# Side-chain swaps in a minibinder against a Xenorhabdus DUF2591 protein

The target was a DUF2591 domain-containing protein from Xenorhabdus.

Target sequence: MKIKTSELTGRALDWAVCLAIGGTANADNTVIIPPNGVYCLLSNGAGDFTPTTNWSQSGELIERYKVKFEHSVHIWFASCKRGMLALGRTPQIAICRAVVTAQLGDEVDIPDELVEGV

Starting binder sequence: QYSLEQALYLVLKGKNGFSSELARAFRAAVKRSVKDPEIAERFIEVYEQGRKASKSMREAYKVRIEELIEKRLELQQ

A model of the two together, with the target as the first chain:
């Protein structure tokens, strides 16, 4: 299912990050693995690839993609490519959306199971 | 043209927030990106209220814009 990057949340956003950093999915899109092979994410939402909630994993994105981010009263802005700005409730979400936007653009194909917990 | 995120940044952090120069760009960005018509109309309404407000009241309208952003994020469109 194609989803706007700005609307991605949770494990769907984690999947999109894995794609953005060069991760590989199996033929039926039931598992995706990042390039270092250390983590995984399943289409049912299981797995330890969690950059949207894990600072160690989002920190790696900051370093690799030179992400800047900035707090406003209740929201976070992030960017890693000029003219492409993302926002999120948490800094990790904003950072992840910024990386996905820069690498994959404004829409991403996500397994249907991850969209709204299908 | 501006994404919704760029337009919001200019309103909240830019020196020309709530300006007439930004008004058409903000309205266009909201209409392109906010699918819920009630939320979209509320963004535009709050922006126009901020544009007509005194400089001292504009900070209050920035807070209302952020409340709408939070609501949009919660609804996930």
């Amino acid at each position: 299912m194609k989803i706007k990057t700005s609307e991605l949340t949770g494990r769907a956003l984690d999947w999109a990050v894995c794609l953005a950093i060069g991760g590989t999915a199996n033929a039926d899109n039931t598992v995706i693995i990042p390039p270092n092979g250390v983590y995984c994410l399943l289409s049912n939402g299981a797995g330890d690839f969690t950059p949207t909630t894990n600072w160690s994993q989002s920190g790696e994105l900051i370093e690799r993609y030179k992400v800047k981010f900035e707090h406003s009263v209740h929201i976070w802005f992030a960017s890693c490519k000029r003219g492409m700005l993302a926002l999120g409730r948490t800094p990790q979400i904003a950072i992840c959306r910024a990386v996905v936007t820069a690498q994959l653009g404004d829409e991403v194909d996500i397994p249907d199971e991850l969209v709204e917990g299908v | 043209q501006y994404s919704l995120e760029q337009a919001l940044y200019l309103v909240l952090k830019g020196k020309n927030g709530f300006s007439s120069e930004l008004a058409r760009a903000f309205r266009a960005a909201v209409k392109r990106s906010v699918k819920d018509p009630e939320i979209a109309e509320r963004f535009i309404e709050v922006y126009e209220q901020g544009r007509k407000a005194s400089k001292s009241m504009r900070e209050a309208y920035k807070v209302r814009i952020e409340e709408l952003i939070e609501k949009r994020l919660e609804l996930q469109q």

All structures and binding outcomes here were computed, not measured.

## Candidate 1: p.Gln76Asp

This swap put an acid at binder Gln76, in helix 4. The starting design, the first parent, could not be placed reliably on the target, so Gln76 had no known partners. The edited binder was predicted to bind about as strongly. Its placement was also uncertain, and the parent stayed.

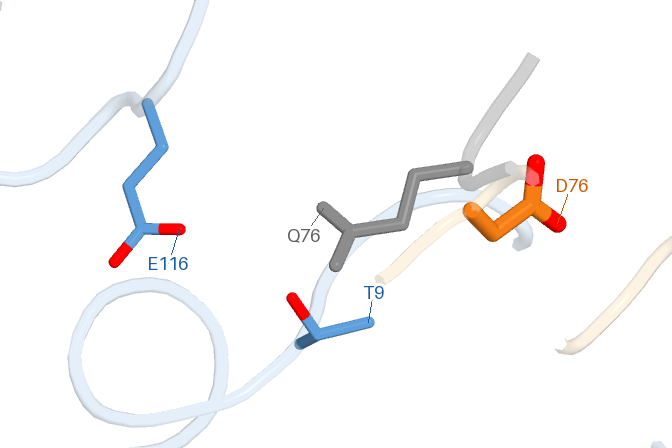
The p.Gln76Asp swap with target Thr9 and Glu116; in close-ups, the old side chain is gray, the new one orange and target residues blue. Here and below, any dashes link polar atoms that lie close in one sampled model; the description keeps to bonds found in a majority of the models.

## Candidate 2: p.Glu5Arg

Binder Glu5, in helix 1 and without established contacts, had its charge reversed. This yielded a binder predicted to grip less firmly than the parent, and it was dropped. No dependable pose emerged to explain why.

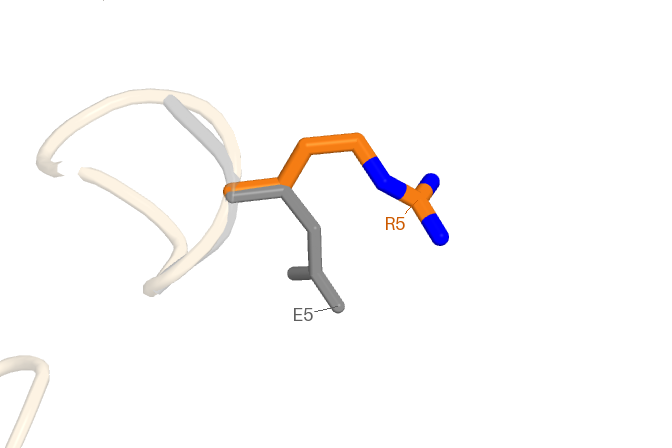
The p.Glu5Arg swap, with the old binder laid onto the new pose and no target residue near enough to draw.

## Candidate 3: p.Glu5Asp

The same glutamate was shortened, keeping its charge. Carrying Asp5, the binder was impaired in predicted binding and was set aside. Its placement remained unclear, but since both an acid and a base had lost, charge alone seemed a poor explanation.

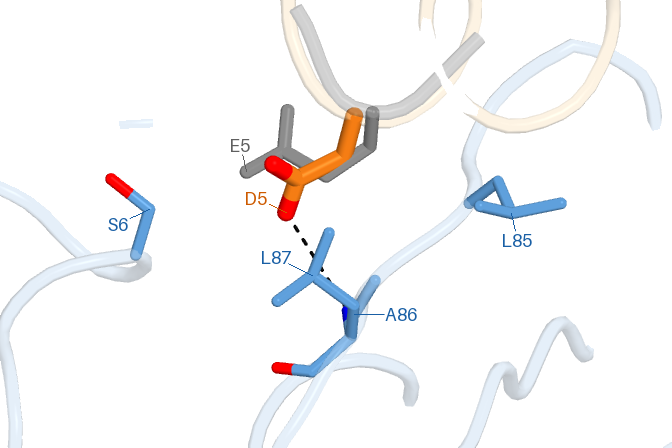
The p.Glu5Asp swap with target Ser6, Leu85, Ala86 and Leu87.

## Candidate 4: p.Gln76Asn

Binder Gln76, still without known partners, became a shorter amide. The computed effect was roughly neutral for binding, and the parent stayed. With neither design docked convincingly, this said little about what the position needed.

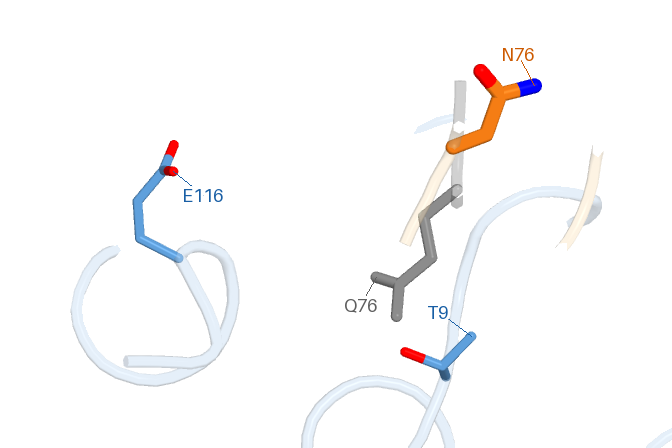
The p.Gln76Asn swap with target Thr9 and Glu116.

## Candidate 5: p.Gln6Met + p.Tyr9Phe

Binder Gln6 and Tyr9, both in helix 1 and without assignable contacts, lost their polar groups. The pair was predicted to destabilize binding and was dropped. The pose remained uncertain, and neither swap could be blamed individually.

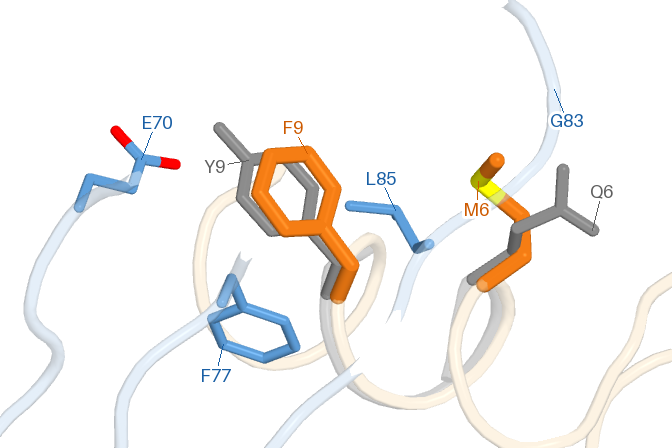
The p.Gln6Met + p.Tyr9Phe swaps with target Glu70, Phe77, Gly83 and Leu85.

## Candidate 6: p.Glu66Asp

Binder Glu66, in helix 4 and likewise without known partners, was shortened by a methylene. With this swap the binder was predicted to bind far more strongly, and it became the parent.

A credible pose now appeared. Asp66 hydrogen-bonded to target Ser72 and His74 and to the backbone of Val73 and His74, while resting against Val73, His74 and Ile75. The shorter acid probably held its carboxylate at the right distance for the donors in this target loop, with less flexibility to give up.

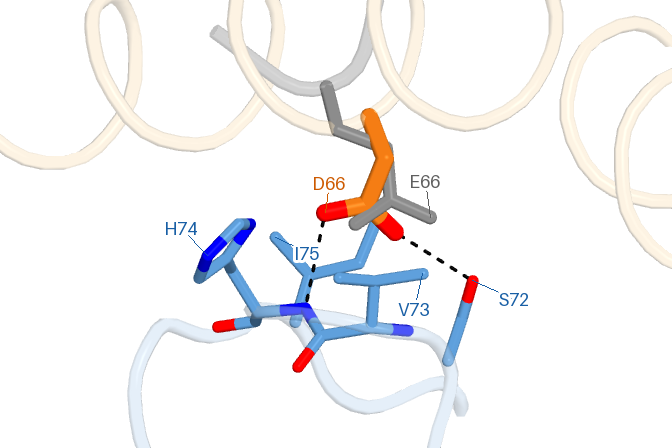
The p.Glu66Asp swap with target Ser72, Val73, His74 and Ile75.

## Candidate 7: p.Leu73Thr

Binder Leu73, in helix 4, lay against target Ile75, Gly88 and Arg89 before becoming threonine. The swap yielded a binder with a far weaker predicted grip, and it was dropped. The model no longer settled on a pose. Threonine, shorter and more polar, probably could not fill the space leucine had covered.

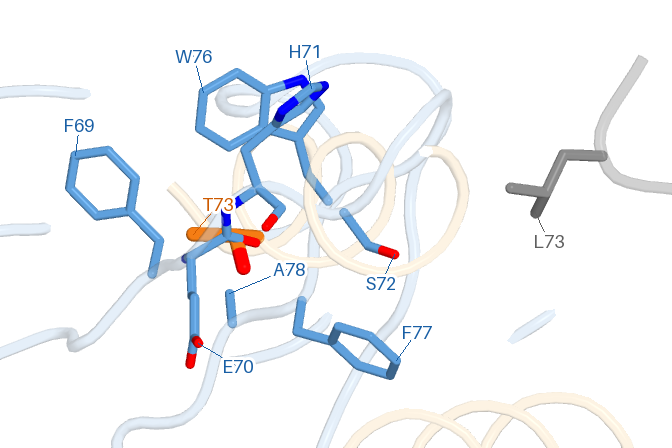
The p.Leu73Thr variant laid onto the earlier design's pose, with target residues including Phe69, Glu70, His71 and Phe77.

## Candidate 8: p.Glu67Lys

Binder Glu67, in helix 4, only grazed target His74, and this swap reversed its charge. Carrying lysine, the binder was impaired in predicted binding, so the parent stayed. Lys67 brushed the same histidine, and the contacts did not explain the loss.

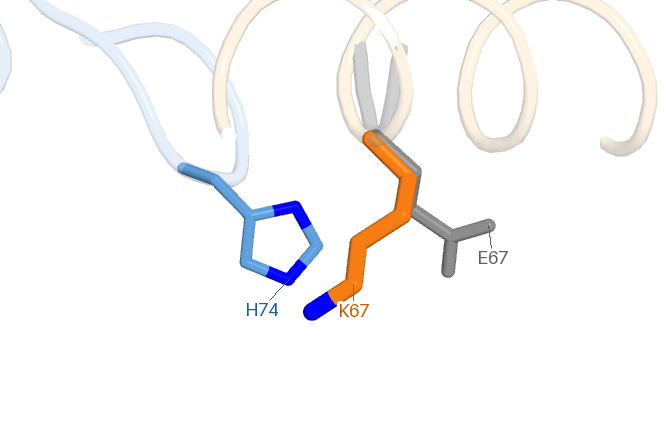
The p.Glu67Lys swap with target His74.

## Candidate 9: p.Leu12Phe

Binder Leu12, in helix 1, sat against target Phe77 and was replaced with an aromatic ring. The computed effect was strongly unfavorable, and the swap was discarded. No reliable placement survived. The site probably depended on leucine's particular shape, which hydrophobicity alone could not replace.

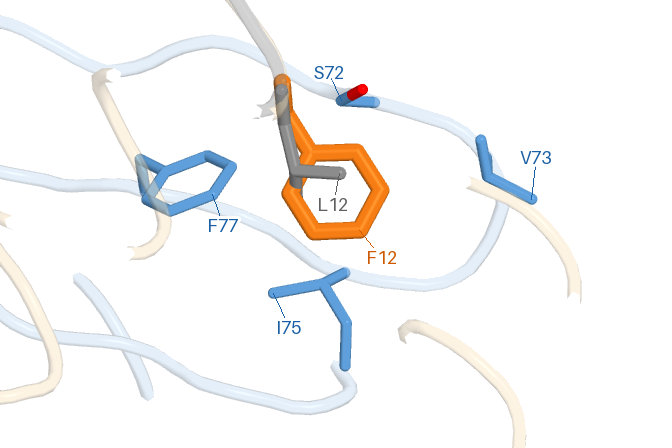
The p.Leu12Phe swap with target Ser72, Val73, Ile75 and Phe77.

## Candidate 10: p.Gln76Leu

In the current parent, binder Gln76 hydrogen-bonded to target Arg97 and the Ser6 backbone. Swapping it for leucine was predicted to destabilize binding, and the parent stayed.

Leu76 leaned on target Glu7 but could make neither bond, and binder Asp66 also lost a hydrogen bond to target His74. This position seemed to need a polar tip once the binder was docked; the earlier neutral swaps had both been polar and lacked a settled pose.

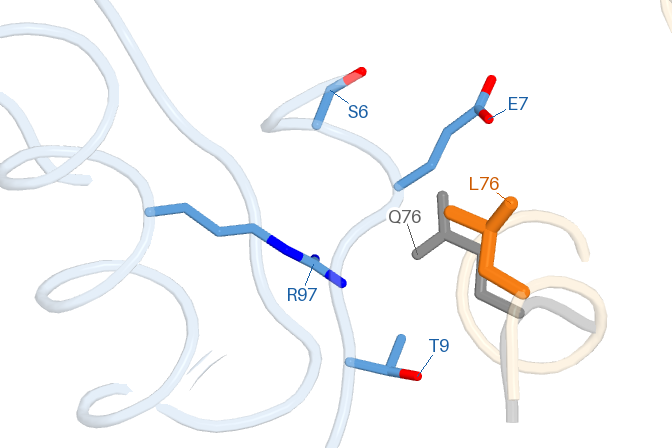
The p.Gln76Leu swap with target Ser6, Glu7, Thr9 and Arg97.

## Candidate 11: p.Glu74Asp + p.Gln77Thr

Binder Glu74, in helix 4, lay along target Arg89 and formed a salt bridge with it, while terminal Gln77 just brushed that arginine. With both shortened, the binder was predicted to bind less strongly and was not kept.

Asp74 retained the salt bridge without the packing, and Thr77 only skimmed target Thr9 and Arg89. Binder Asp66 and Leu73 lost their packing with target Ile75, and Gln76 lost its bond to the target Ser6 backbone. Helix 4 may have shifted, though either swap could have been responsible.

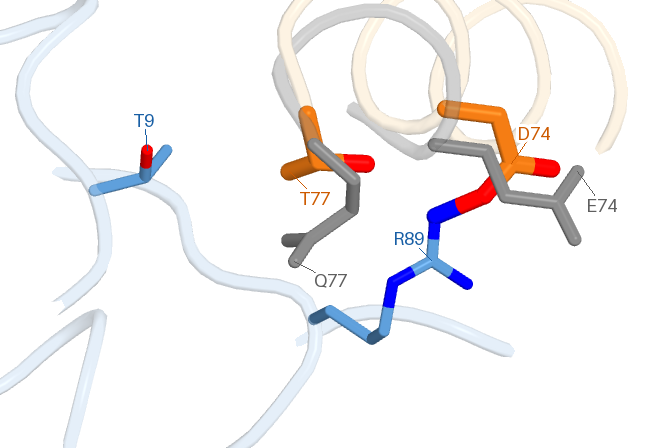
The p.Glu74Asp + p.Gln77Thr swaps with target Thr9 and Arg89.

## Candidate 12: p.Leu8Val

Binder Leu8, in helix 1, rested on target Phe77 and was trimmed to valine. This yielded a binder predicted to grip more firmly, and it became the parent.

Val8 still met Phe77, while binder Asp66 lost its bond to the target Val73 backbone. The smaller side chain may have let helix 1 sit more comfortably, but the contacts showed no clear cause.

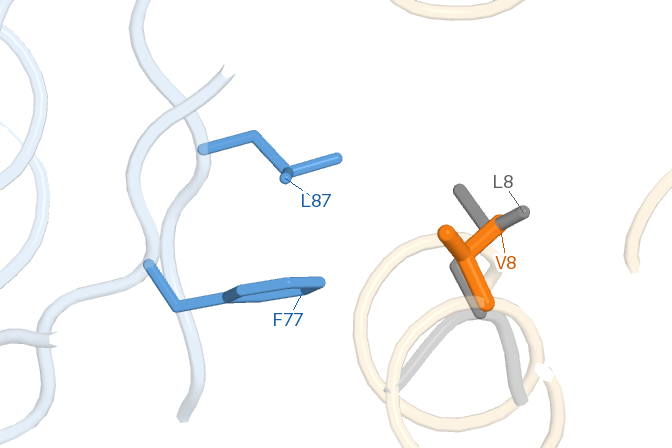
The p.Leu8Val swap with target Phe77 and Leu87.

## Candidate 13: p.Glu5Ala + p.Glu70Phe

Binder Glu5 lay on target Leu85, Ala86 and Leu87. Binder Glu70, in helix 4, touched target His74 and formed a salt bridge with Arg89. Carrying both swaps, the binder was improved in predicted binding and became the parent.

Ala5 kept the contacts with the target leucines. Phe70 gave up the salt bridge but spread across target His74, Ile75 and Arg89, and binder Gln77 replaced Glu74 in packing against that arginine. Removing charge from a greasy patch would fit the earlier losses with Arg5 and Asp5, and the ring plausibly added useful coverage. Neither swap was tested alone.

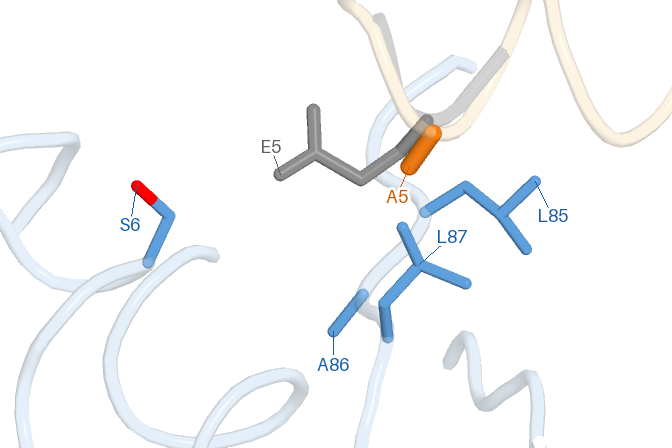
The p.Glu5Ala swap with target Ser6, Leu85, Ala86 and Leu87.

## Candidate 14: p.Ser54Glu + p.Gln76Leu

Binder Ser54, in a loop, had no consistent target contact, while Gln76 hydrogen-bonded to target Arg97. The computed effect of swapping both was strongly unfavorable, and the parent stayed. The pose became unreliable. Leu76 had already hurt on its own in another parent, making it a likely contributor, but Glu54 could not be cleared.

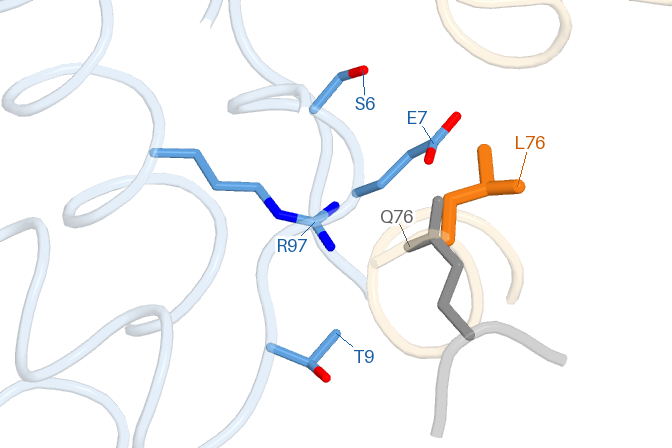
The p.Gln76Leu swap, with the variant laid onto the earlier design's pose, beside target Ser6, Glu7, Thr9 and Arg97.

## Candidate 15: p.Leu12Ile + p.Asp66Ser

Binder Leu12 rested on target Phe77, while Asp66 hydrogen-bonded to target Ser72 and His74 and nestled against Val73 through Ile75. The pair was predicted to destabilize binding severely and was dropped.

Ile12 met target Ser72 and Val73 instead of Phe77. Ser66 bonded only to the Val73 backbone and touched Ile75. Binder Lys13, Lys62 and Val63 gained packing on that stretch, but Ala5 left target Leu85, Phe70 left His74, and Lys13 lost its bond to the His71 backbone. The binder appeared to have slid, with the blame impossible to divide.

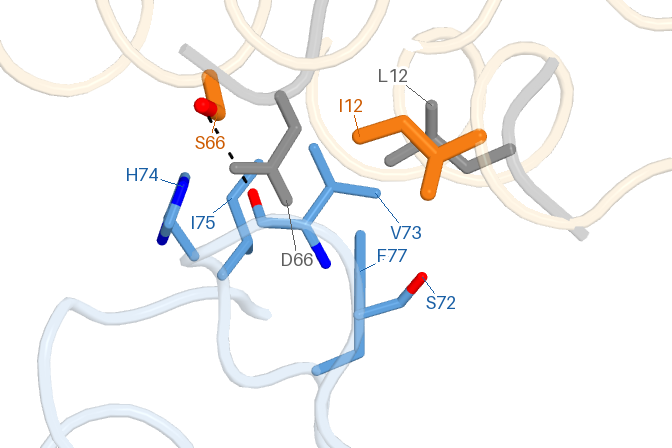
The p.Leu12Ile + p.Asp66Ser swaps with target Ser72, Val73, His74, Ile75 and Phe77.

## Candidate 16: p.Ala5Asn + p.Leu73Tyr

Binder Ala5 touched target Leu85 and Leu87, and Leu73 covered target Ile75, Gly88 and Arg89. With both made larger and more polar, the binder was predicted to bind far less strongly and was discarded.

Asn5 bonded to the Leu85 backbone and touched Leu87, while Tyr73 lay against target Leu87 and Arg97. Binder Glu67 gained packing on target His74, but Ile69 lost Leu87 and Gln76 lost its bond to Arg97. Tyrosine may have outgrown leucine's niche, although Asn5 could also have contributed.

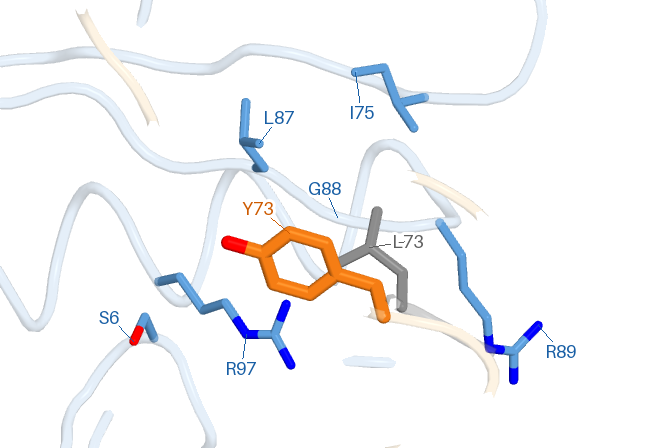
The p.Leu73Tyr swap with target Ser6, Ile75, Leu87, Gly88, Arg89 and Arg97.

## Candidate 17: p.Ile69Val

Binder Ile69, in helix 4, sat against target Ile75 and Leu87 and was shortened to valine. This yielded a binder predicted to grip about as firmly, so the parent stayed. Val69 reached the same partners, suggesting the extra carbon mattered little.

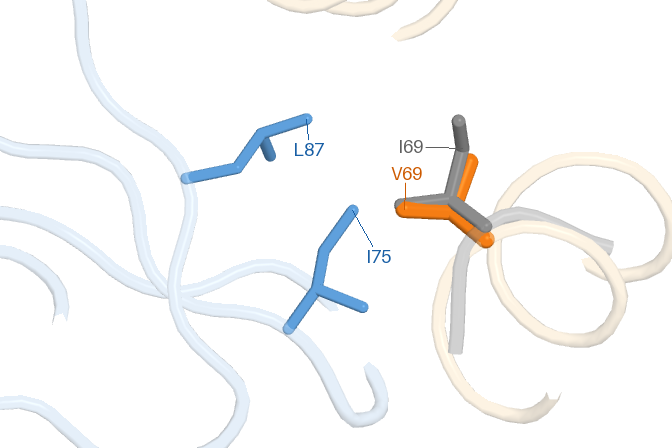
The p.Ile69Val swap with target Ile75 and Leu87.

## Candidate 18: p.Ser33Asp

Binder Ser33, in helix 2, made no lasting target contact. Carrying aspartate there, the binder was essentially unchanged in predicted binding, and the parent stayed. Asp33 found no steady partner either, which probably explained the indifference.

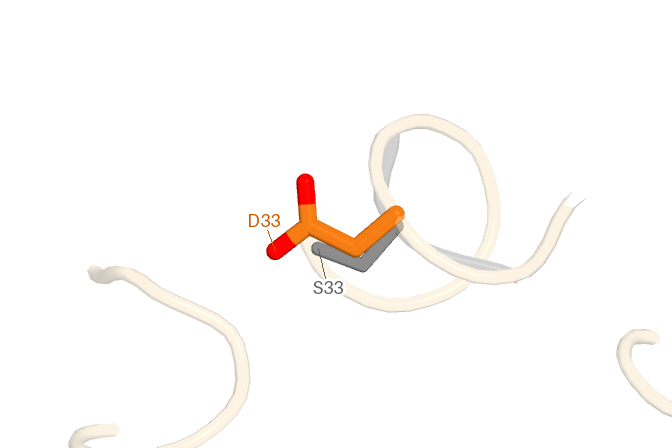
The p.Ser33Asp swap, with no target residue near enough to draw.

## The best design and what the target wanted

Candidate 13 was the best overall, carrying p.Glu5Ala + p.Leu8Val + p.Glu66Asp + p.Glu70Phe. It was predicted to bind far better than the start, with a confidently modelled interface.

Final binder sequence: QYSLAQAVYLVLKGKNGFSSELARAFRAAVKRSVKDPEIAERFIEVYEQGRKASKSMREAYKVRIDELIFKRLELQQ

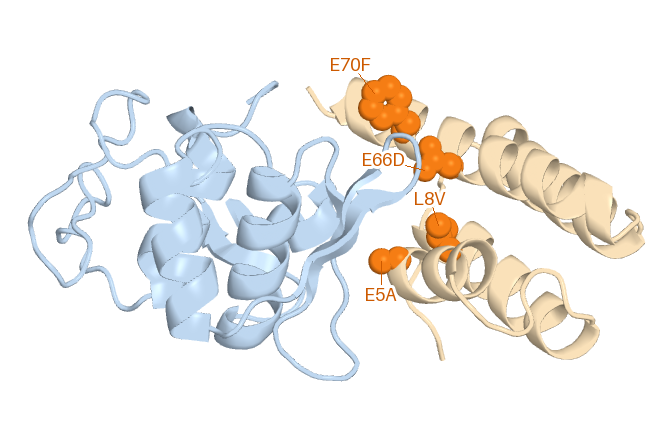
The final complex, with the target pale blue, the binder pale orange and side chains that differ from the start as orange spheres.

On binder helix 4, the predictions favored a short acid at 66 for the target's Ser72–His74 stretch. They favored isoleucine or valine at 69 against target Ile75 and Leu87, leucine at 73 over Ile75, Gly88 and Arg89, and glutamine at 76 to reach Arg97. Phenylalanine at 70, spanning target His74, Ile75 and Arg89, was favored together with alanine at 5. Binder Gln77 added a hydrogen bond to target Arg89.

On helix 1, they favored compact nonpolar side chains: Ala5 against target Leu85 and Leu87, with Val8 and Leu12 against Phe77. Binder Tyr9 covered target Phe77 and Leu85 and hydrogen-bonded to Glu70, which also formed a salt bridge with binder Lys13. Binder Gln6 bonded to the target Gly83 backbone. These polar contacts were never tested singly.

The predictions argued against charge at binder position 5, lysine at 67, leucine at 76, and reshaping Leu12 or Leu73. They also disfavored shortening Glu74 and Gln77 together, or stripping the polar groups from both Gln6 and Tyr9.